The starting design is a 75-residue helical minibinder that lays its second and third helices against a helical face of its target, a nucleotidyltransferase substrate binding protein from a Bacillota bacterium.

Starting design: QIREILRSFRNEPVQTMGEQIYRLYDAVRETGDGTAVSLLKDQIEQALEVYDDDLDDDEIRFLNELLDDLDDRAQ

Target, possibly one domain of the full protein: MDRLTERLQSAKRALTNLDEALTIEIPSALERDATIKRFELAFEAAWKAVKEYLWVHEGLDLASPKSVIRSCREIGLLSEEQTVTVLRMTDDRNLAVHTYNDALAEEIYSRIREHAILLNHWLKAIYRYF

Predicted structure:
């Protein structure tokens, strides 16, 4: 199995796990925090899949999520508006990684359903059957 | 201690992931909740998959030892 296929499968599993966590109607603080971490993992799996796509199909060897996102804009995989939205999602991932308090966690949690949709769209741009 | 081991991980993304795992592990120890154990176990397994290029053999062994400890707690 090639590396891009492995990355796409990992991203699909991560998003499936995130979607499962999002079915919890009234999460406890532990369940909310676990959902945020599943978002972090889904984001990581997604950008690494796109990174591998750019390597295989464009010859680009990129080292960061934002460099991958900007390259997607340059080659037309993302519109300018989509690029802004994906960059904002990256900021939420970075916030989730570095700080924890209940107010910030609630704020980040409130956006995760939108982020899950956006991650799915981003991966469909590189693989239509995602 | 577990925190010191996790801070010895060799690069910044892996160190950050290790600190997140430690916080969850500490919470699992405080609650003893089977749901919390299952969530952390799933997260460690997924981290091993997603960060496979970012982990060396010692780091992989340590995360698998944590999984074994969690399995023992879950029975």
């Amino acid at each position: 199995m090639d590396r891009l296929t492995e990355r796409l499968q990992s991203a699909k599993r991560a998003l499936t796990n995130l979607d499962e966590a999002l079915t919890i109607e009234i999460p406890s603080a532990l369940e909310r925090d676990a959902t945020i971490k599943r978002f972090e993992l889904a984001f990581e799996a997604a950008w690494k899949a796109v990174k591998e796509y750019l390597w295989v199909h464009e010859g680009l060897d990129l080292a960061s999520p934002k460099s991958v996102i900007r390259s997607c804009r340059e080659i037309g995989l993302l519109s300018e508006e989509q690029t802004v939205t994906v960059l904002r999602m990256t900021d939420d991932r970075n916030l989730a990684v570095h700080t924890y308090n209940d107010a910030l966690a609630e704020e980040i949690y409130s956006r995760i359903r939108e982020h899950a949709i956006l991650l799915n769209h981003w991966l469909k741009a590189i693989y239509r059957y995602f | 201690q577990i925190r010191e081991i996790l801070r010895s991980f060799r690069n910044e993304p892996v160190q950050t992931m290790g600190e997140q795992i430690y916080r969850l592990y500490d919470a699992v120890r405080e609650t003893g909740d089977g749901t919390a154990v299952s969530l952390l176990k799933d997260q460690i397994e997924q981290a091993l998959e997603v960060y496979d290029d970012d982990l060396d053999d010692d780091e992989i062994r340590f995360l698998n030892e944590l999984l074994d400890d969690l399995d023992d707690r879950a029975q």

Binder helix 2 sits against target K37, E40, V97 and Y100. Helix 3 runs from target A34 and R38, past L41, to R3, R7 and K48. All structures and binding effects described here are computed, not measured. Each trial edits the best design so far, called the reference, and is compared with it.

## Trial 1

Binder L39 rests on target A34, and binder Y51 on target E44. What do L39N and Y51W do?

Prediction: Computed binding goes down, and the starting design remains the reference. No reliable pose emerges, so any cause is an inference: asparagine may sacrifice nonpolar packing, or tryptophan may be too bulky.

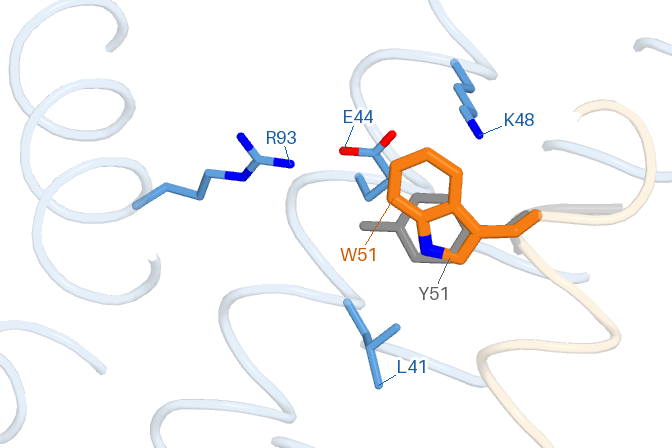
Y51W is overlaid on the earlier pose near target L41, E44, K48 and R93, with the old side chain gray, the new orange and target residues blue. Dashes in these pictures mark polar contacts in a single prediction; only those that persist from model to model count as bonds in the text.

## Trial 2

Binder Q46 contacts target A14, N17 and L41, while binder E49 and D53 form salt bridges to target R13 and R3/R7, respectively. How do Q46E, E49T and D53W fare?

Prediction: The variant greatly underperforms in silico and cannot be placed confidently. Removing two acids from beside arginines is a plausible cause.

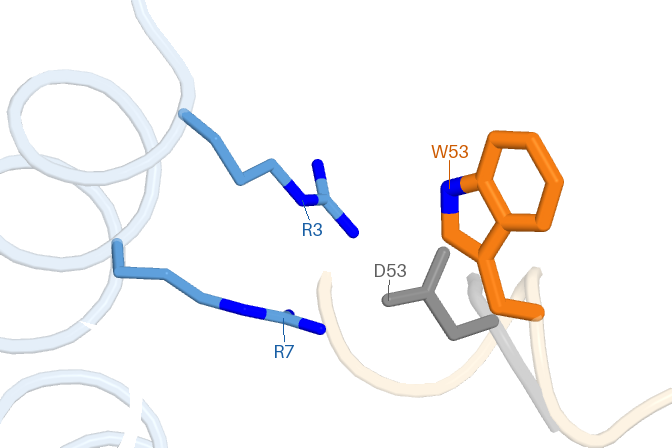
D53W is overlaid on the earlier pose beside target R3 and R7.

## Trial 3

Q46S, E49Y and D52Y replace residues that hydrogen-bond to target N17, pair with R13 and pair with R3/R7, respectively. What follows?

Prediction: Predicted affinity is far lower, with no dependable pose. Tyrosine cannot replace either negative charge, and serine may be too short to preserve glutamine's contacts.

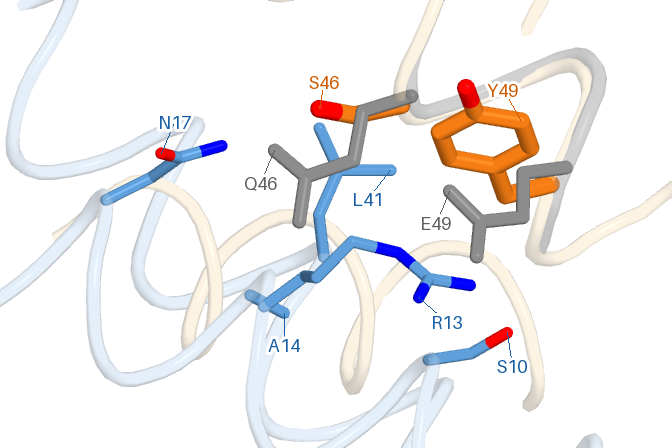
E49Y and Q46S are overlaid on the earlier pose near target S10, R13, A14, N17 and L41.

## Trial 4

Binder R23 touches target Y100 near the like-charged K37, on which binder L24 rests. Binder D54 pairs with target K48. What comes of R23W, L24E and D54H?

Prediction: These edits are predicted to impair binding severely, leaving the pose uncertain. Lost packing and a lost salt bridge may outweigh any relief of repulsion.

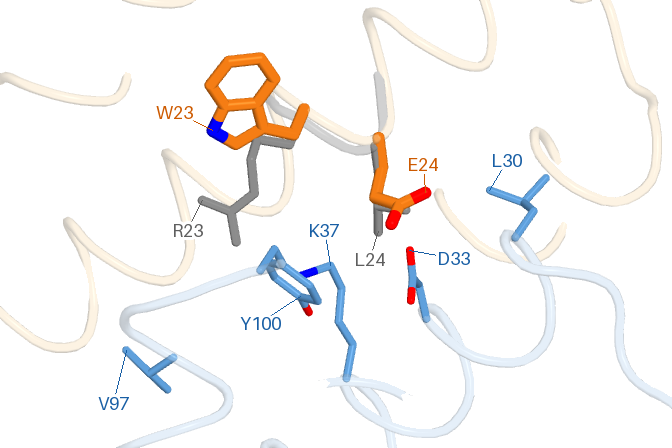
R23W and L24E are overlaid on the earlier pose near target L30, D33, K37, V97 and Y100.

## Trial 5

Binder D53 bridges target R3 and R7, and binder D54 pairs with target K48 close to E44. What is the effect of D53E and D54T?

Prediction: Computed binding goes down sharply, and no trustworthy pose results. Threonine removes a charge, and glutamate's extra length may misplace the one it keeps.

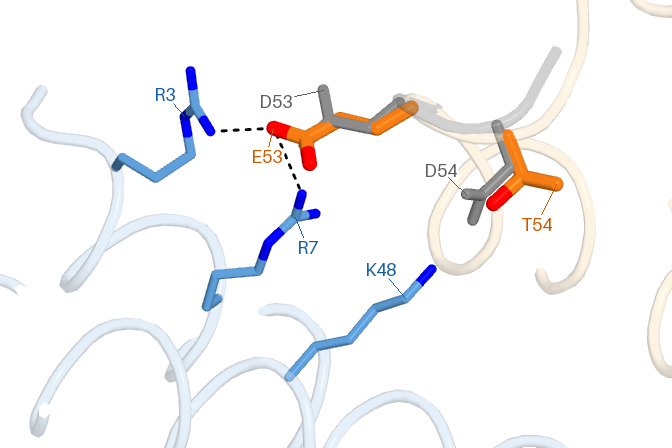
D53E and D54T appear with target R3, R7 and K48.

## Trial 6

Binder Q20 and L24 lean on target K37, with Q20 also hydrogen-bonding to target E40. Binder E49 engages target S10 and R13. How do Q20E, L24T and E49M compare?

Prediction: Predicted affinity is much lower, and the placement is unresolved. Binder E20 could repel target E40, and methionine cannot form a salt bridge.

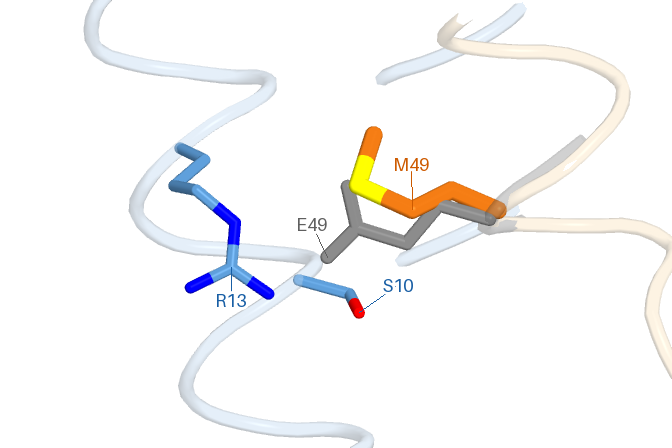
E49M is overlaid on the earlier pose beside target S10 and R13.

## Trial 7

Binder L39 lies against target A34, and binder D52 pairs with target R3 and R7. What happens with L39R and D52T?

Prediction: The pair underperforms badly in silico, without a credible pose. Adding a positive charge near target R38 while removing an acid probably suits this arginine-rich surface poorly.

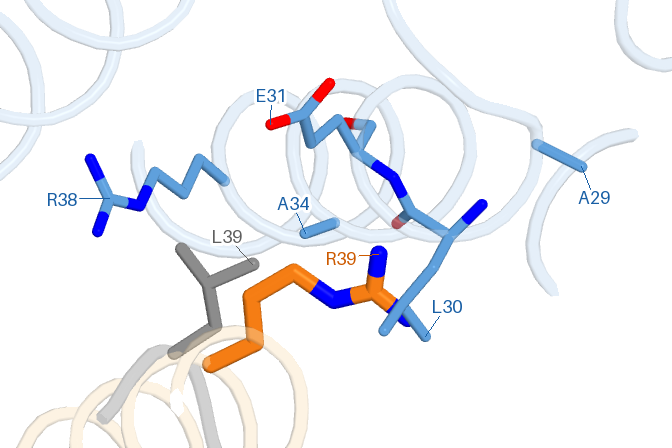
L39R is overlaid on the earlier pose near target A29, L30, E31, A34 and R38.

## Trial 8

L24F, E49K and D54A replace residues touching target K37, S10/R13 and K48, respectively. Which way does computed binding move?

Prediction: It goes down steeply, and the new contacts cannot be established. Lysine likely repels target R13, while alanine offers target K48 no charge.

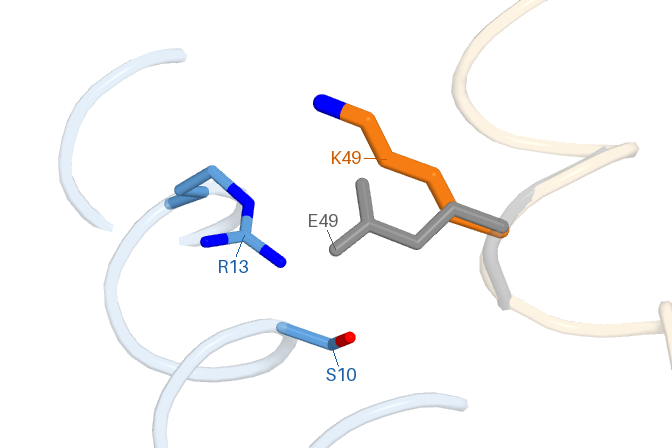
E49K is overlaid on the earlier pose beside target S10 and R13.

## Trial 9

Binder L24 rests on target K37, while binder E49 hydrogen-bonds to target S10 and pairs with R13. What do L24F and E49D do?

Prediction: Predicted affinity is higher, and this variant becomes the reference. Binder F24 settles on target L30, and binder D49 keeps both partners. Binder L39 and V50 gain packing on target L30 and L41, respectively. The ring and the shorter acid may seat the helices better, though neither is tested alone. L24F by itself is therefore unlikely to explain trial 8.

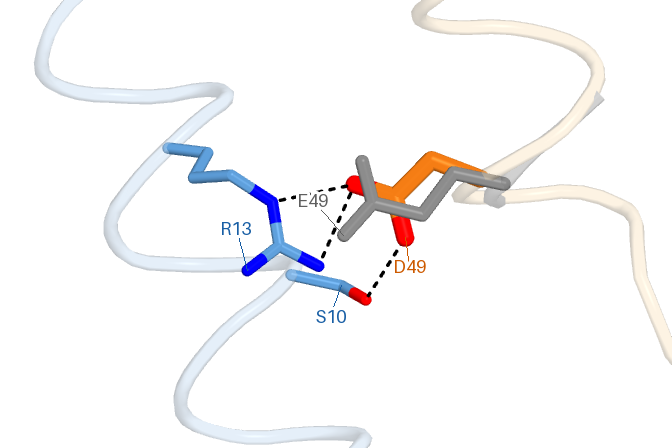
E49D appears with target S10 and R13.

## Trial 10

In the reference, binder Q20, T35 and Q43 only graze target K37/V97, L30 and K37/L41, respectively. What results from Q20H, T35K and Q43L?

Prediction: The variant outperforms the reference in silico, and all three edits carry forward. Binder H20 hydrogen-bonds to target K37 and lies against it and Y100. Binder K35 pairs with target E31, and binder L43 and M17 meet target K37. These gains plausibly outweigh packing lost at binder L39 and Q46.

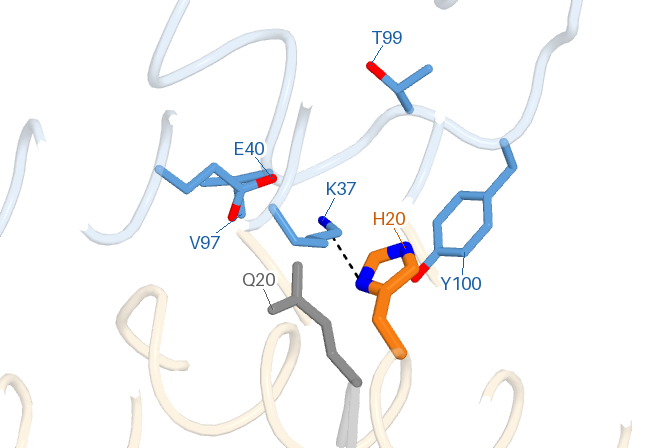
Q20H is shown among target K37, E40, V97, T99 and Y100.

## Trial 11

Binder P13 brushes target R93 and V97, binder D42 pairs with target R38 near the like-charged E20, and binder Q46 contacts target R13, A14 and N17. How do P13Y, D42N and Q46M fare?

Prediction: Computed binding goes up, giving a new reference. Binder Y13 covers target R93 and V97 and hydrogen-bonds to N94, while binder M46 spans target A14, N17, R38 and L41. Binder N42 gives up the salt bridge, but broader packing and less repulsion may more than compensate.

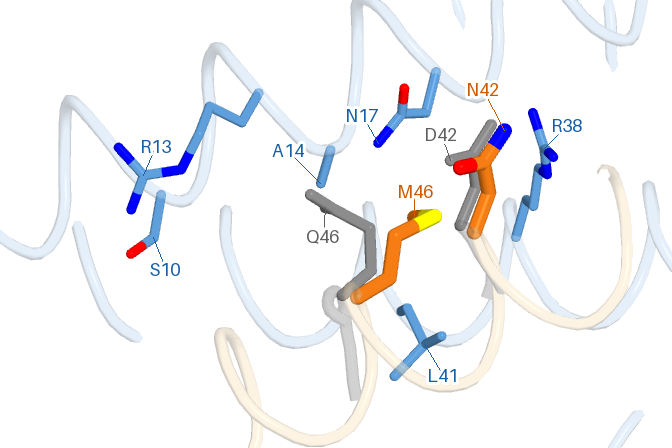
Q46M and D42N appear with target S10, R13, A14, N17, R38 and L41.

## Trial 12

Binder D52 forms salt bridges with target R3 and R7, and binder D54 with target K48. What follows from D52E and D54S?

Prediction: Predicted affinity is lower. Binder E52 finds no stable partner, and binder S54 hardly reaches target K48. The lost bridges probably matter, and keeping a charge does not guarantee keeping its contacts.

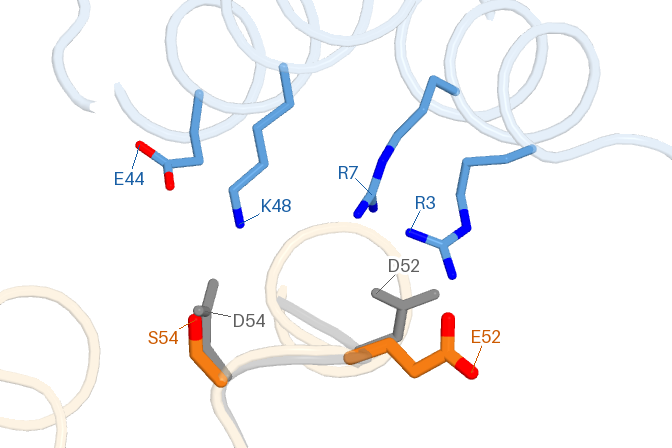
D54S and D52E appear with target R3, R7, E44 and K48.

## Trial 13

D49N and D54Q put neutral amides in place of the acids paired with target R13 and K48. What is the effect?

Prediction: The edits are predicted to impair binding. Binder N49 and Q54 hydrogen-bond to target S10 and K48, respectively, but neither forms a salt bridge. Binder D53 trades target R3 for K48, and binder M46 leaves target R38 and L41 for R13. Hydrogen bonds alone seem a poor substitute for charge pairing here.

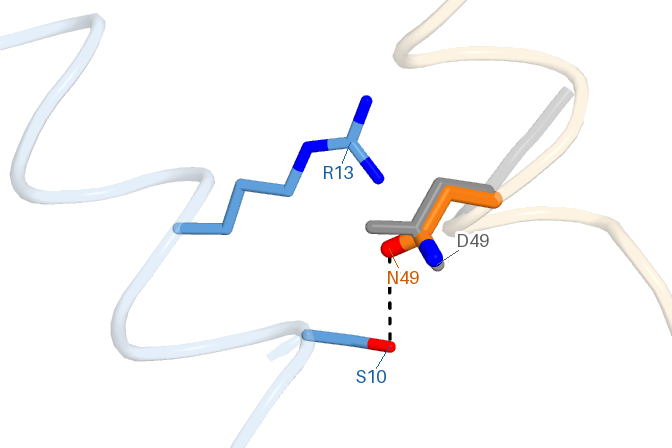
D49N is shown beside target S10 and R13.

## Trial 14

Binder A47 skims target L41, binder V50 nestles against target L41, E44 and A45, and binder D52 pairs with target R3 and R7. What do A47G, V50F and D52E do?

Prediction: Computed binding goes down greatly, with no convincing pose. Phenylalanine may overfill valine's site, glycine may loosen the helix, and glutamate may again miss the arginines.

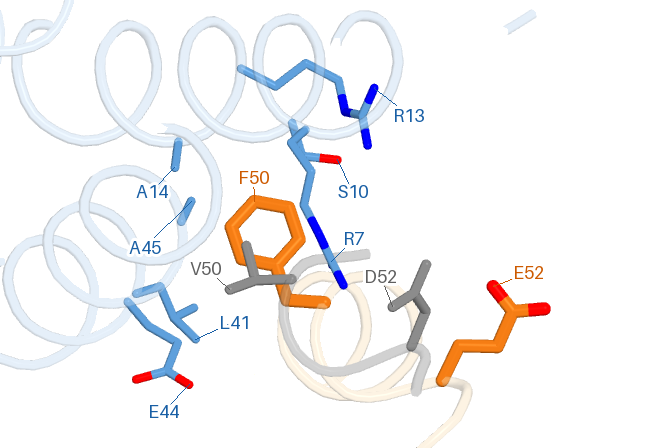
V50F and D52E appear with target R7, S10, R13, A14, L41, E44 and A45.

## Trial 15

Binder E12 hydrogen-bonds to target H98, binder F24 rests on target L30 and A34, and binder D52 bridges target R3 and R7. How do E12D, F24H and D52K compare?

Prediction: The variant underperforms in silico. Binder D12 loses steady contact, binder H24 keeps target L30 and hydrogen-bonds to D33, and binder K52 switches to target E6. Binder Y13 also loses target R93 and N94. The new polar contacts apparently do not repay those given up.

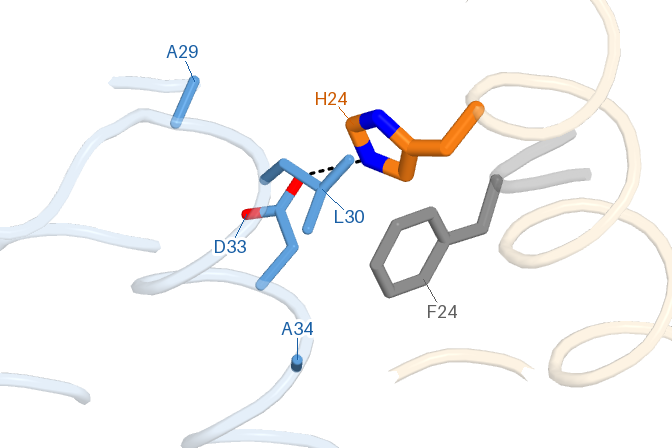
F24H is shown with target A29, L30, D33 and A34.

## Trial 16

Neither binder A27, in helix 2, nor R61, in helix 4, touches the target consistently. What happens with A27Y and R61A?

Prediction: The pair is predicted to improve binding and joins the reference. Neither new residue makes a lasting target contact. Binder L39 gains packing on target L30, while binder L43 loses it on target K37. The contacts do not explain this result.

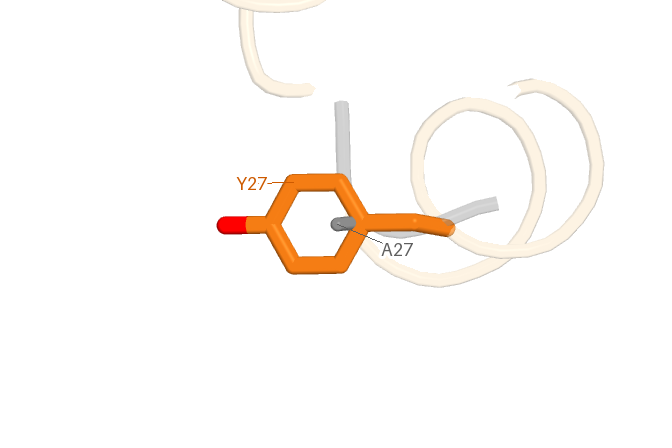
A27Y is shown with no target residue close enough to draw.

## Trial 17

Binder R10 sits in a loop without a regular target partner, and binder T16 rests on target V97. What comes of R10E and T16S?

Prediction: Computed binding is essentially unchanged, so the reference stays. Binder S16 hydrogen-bonds to the backbone of target V97, perhaps an even trade for threonine's packing, while binder E10 remains unengaged.

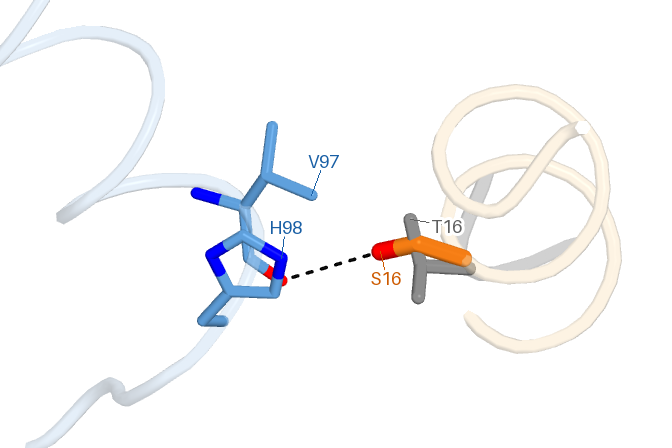
T16S appears beside target V97 and H98.

## Trial 18

Binder L39 lies on target L30, E31 and A34, binder N42 hydrogen-bonds to target N17 and R38, and binder D49 engages target S10 and R13. What do L39N, N42W and D49H do?

Prediction: Predicted affinity is far lower. Binder W42 meets target A14 and N17, but binder N39 only brushes target R38, and binder H49 makes just a backbone hydrogen bond with target R7. Binder K35 also loses target E31. Forfeiting leucine's packing and the salt bridges likely costs more than tryptophan adds.

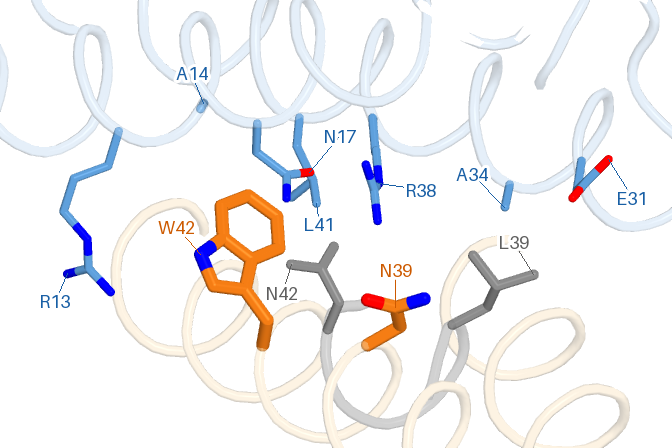
N42W and L39N appear with target R13, A14, N17, E31, A34, R38 and L41.

## Trial 19

Binder M46 spans target A14, N17, R38 and L41, while binder Y51 rests on target L41 and E44 and hydrogen-bonds to R93. How do M46Y and Y51L fare?

Prediction: They underperform by a wide margin in silico. Binder Y46 contacts target R13, A14 and N17 but misses R38 and L41, and binder L51 keeps its packing without the hydrogen bond. Binder E12, Y13 and M17 lose contacts too, suggesting that the disturbance spreads to helix 2.

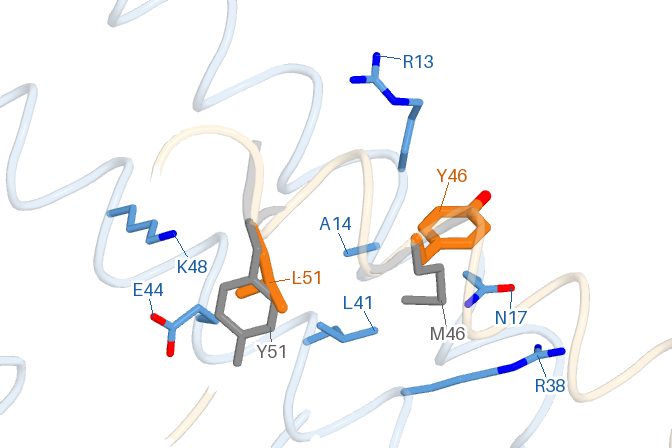
M46Y and Y51L appear with target R13, A14, N17, R38, L41, E44 and K48.

## What this target wants

The best design comes from trial 16, with predicted affinity far higher than the start and a confidently modelled interface. It carries P13Y, Q20H, L24F, A27Y, T35K, D42N, Q43L, Q46M, E49D and R61A.

Final design: QIREILRSFRNEYVQTMGEHIYRFYDYVRETGDGKAVSLLKNLIEMALDVYDDDLDDDEIAFLNELLDDLDDRAQ

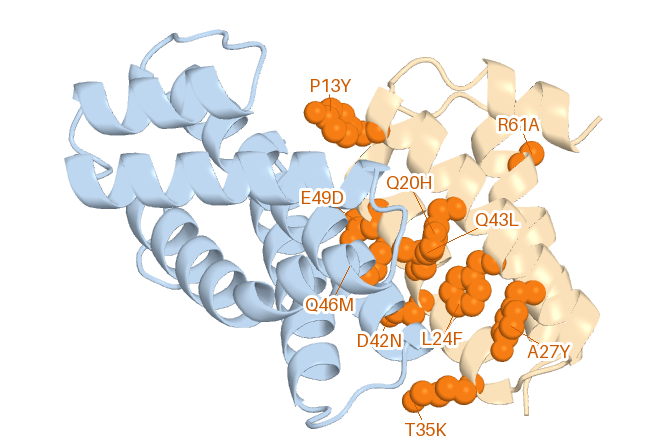
The final complex shows the target in pale blue and the binder in pale orange, with side chains that differ from the start as orange spheres.

The predictions favor short acids at the end of helix 3: binder D49 facing target S10 and R13, and binder D52, D53 and D54 facing target R3, R7 and K48. Along that helix they favor moderately sized nonpolar side chains, with binder L39 on target L30 and A34, and binder M46 and V50 around target L41. Binder K35, N42 and Y51 add polar links to target E31, N17/R38 and R93, respectively.

On helix 2, the predictions favor rings: binder Y13 at target R93, N94 and V97, binder H20 at target K37, and binder F24 at target L30. Binder M17 adds packing on target K37 and L41, and binder E12 reaches target H98.

The predictions argue against neutralizing or reversing the helix 3 acid cluster, lengthening binder D52 or D53, making position 39 polar, or placing large rings at 46 and 50. Because the edits come in groups, each preference for a single position remains an inference.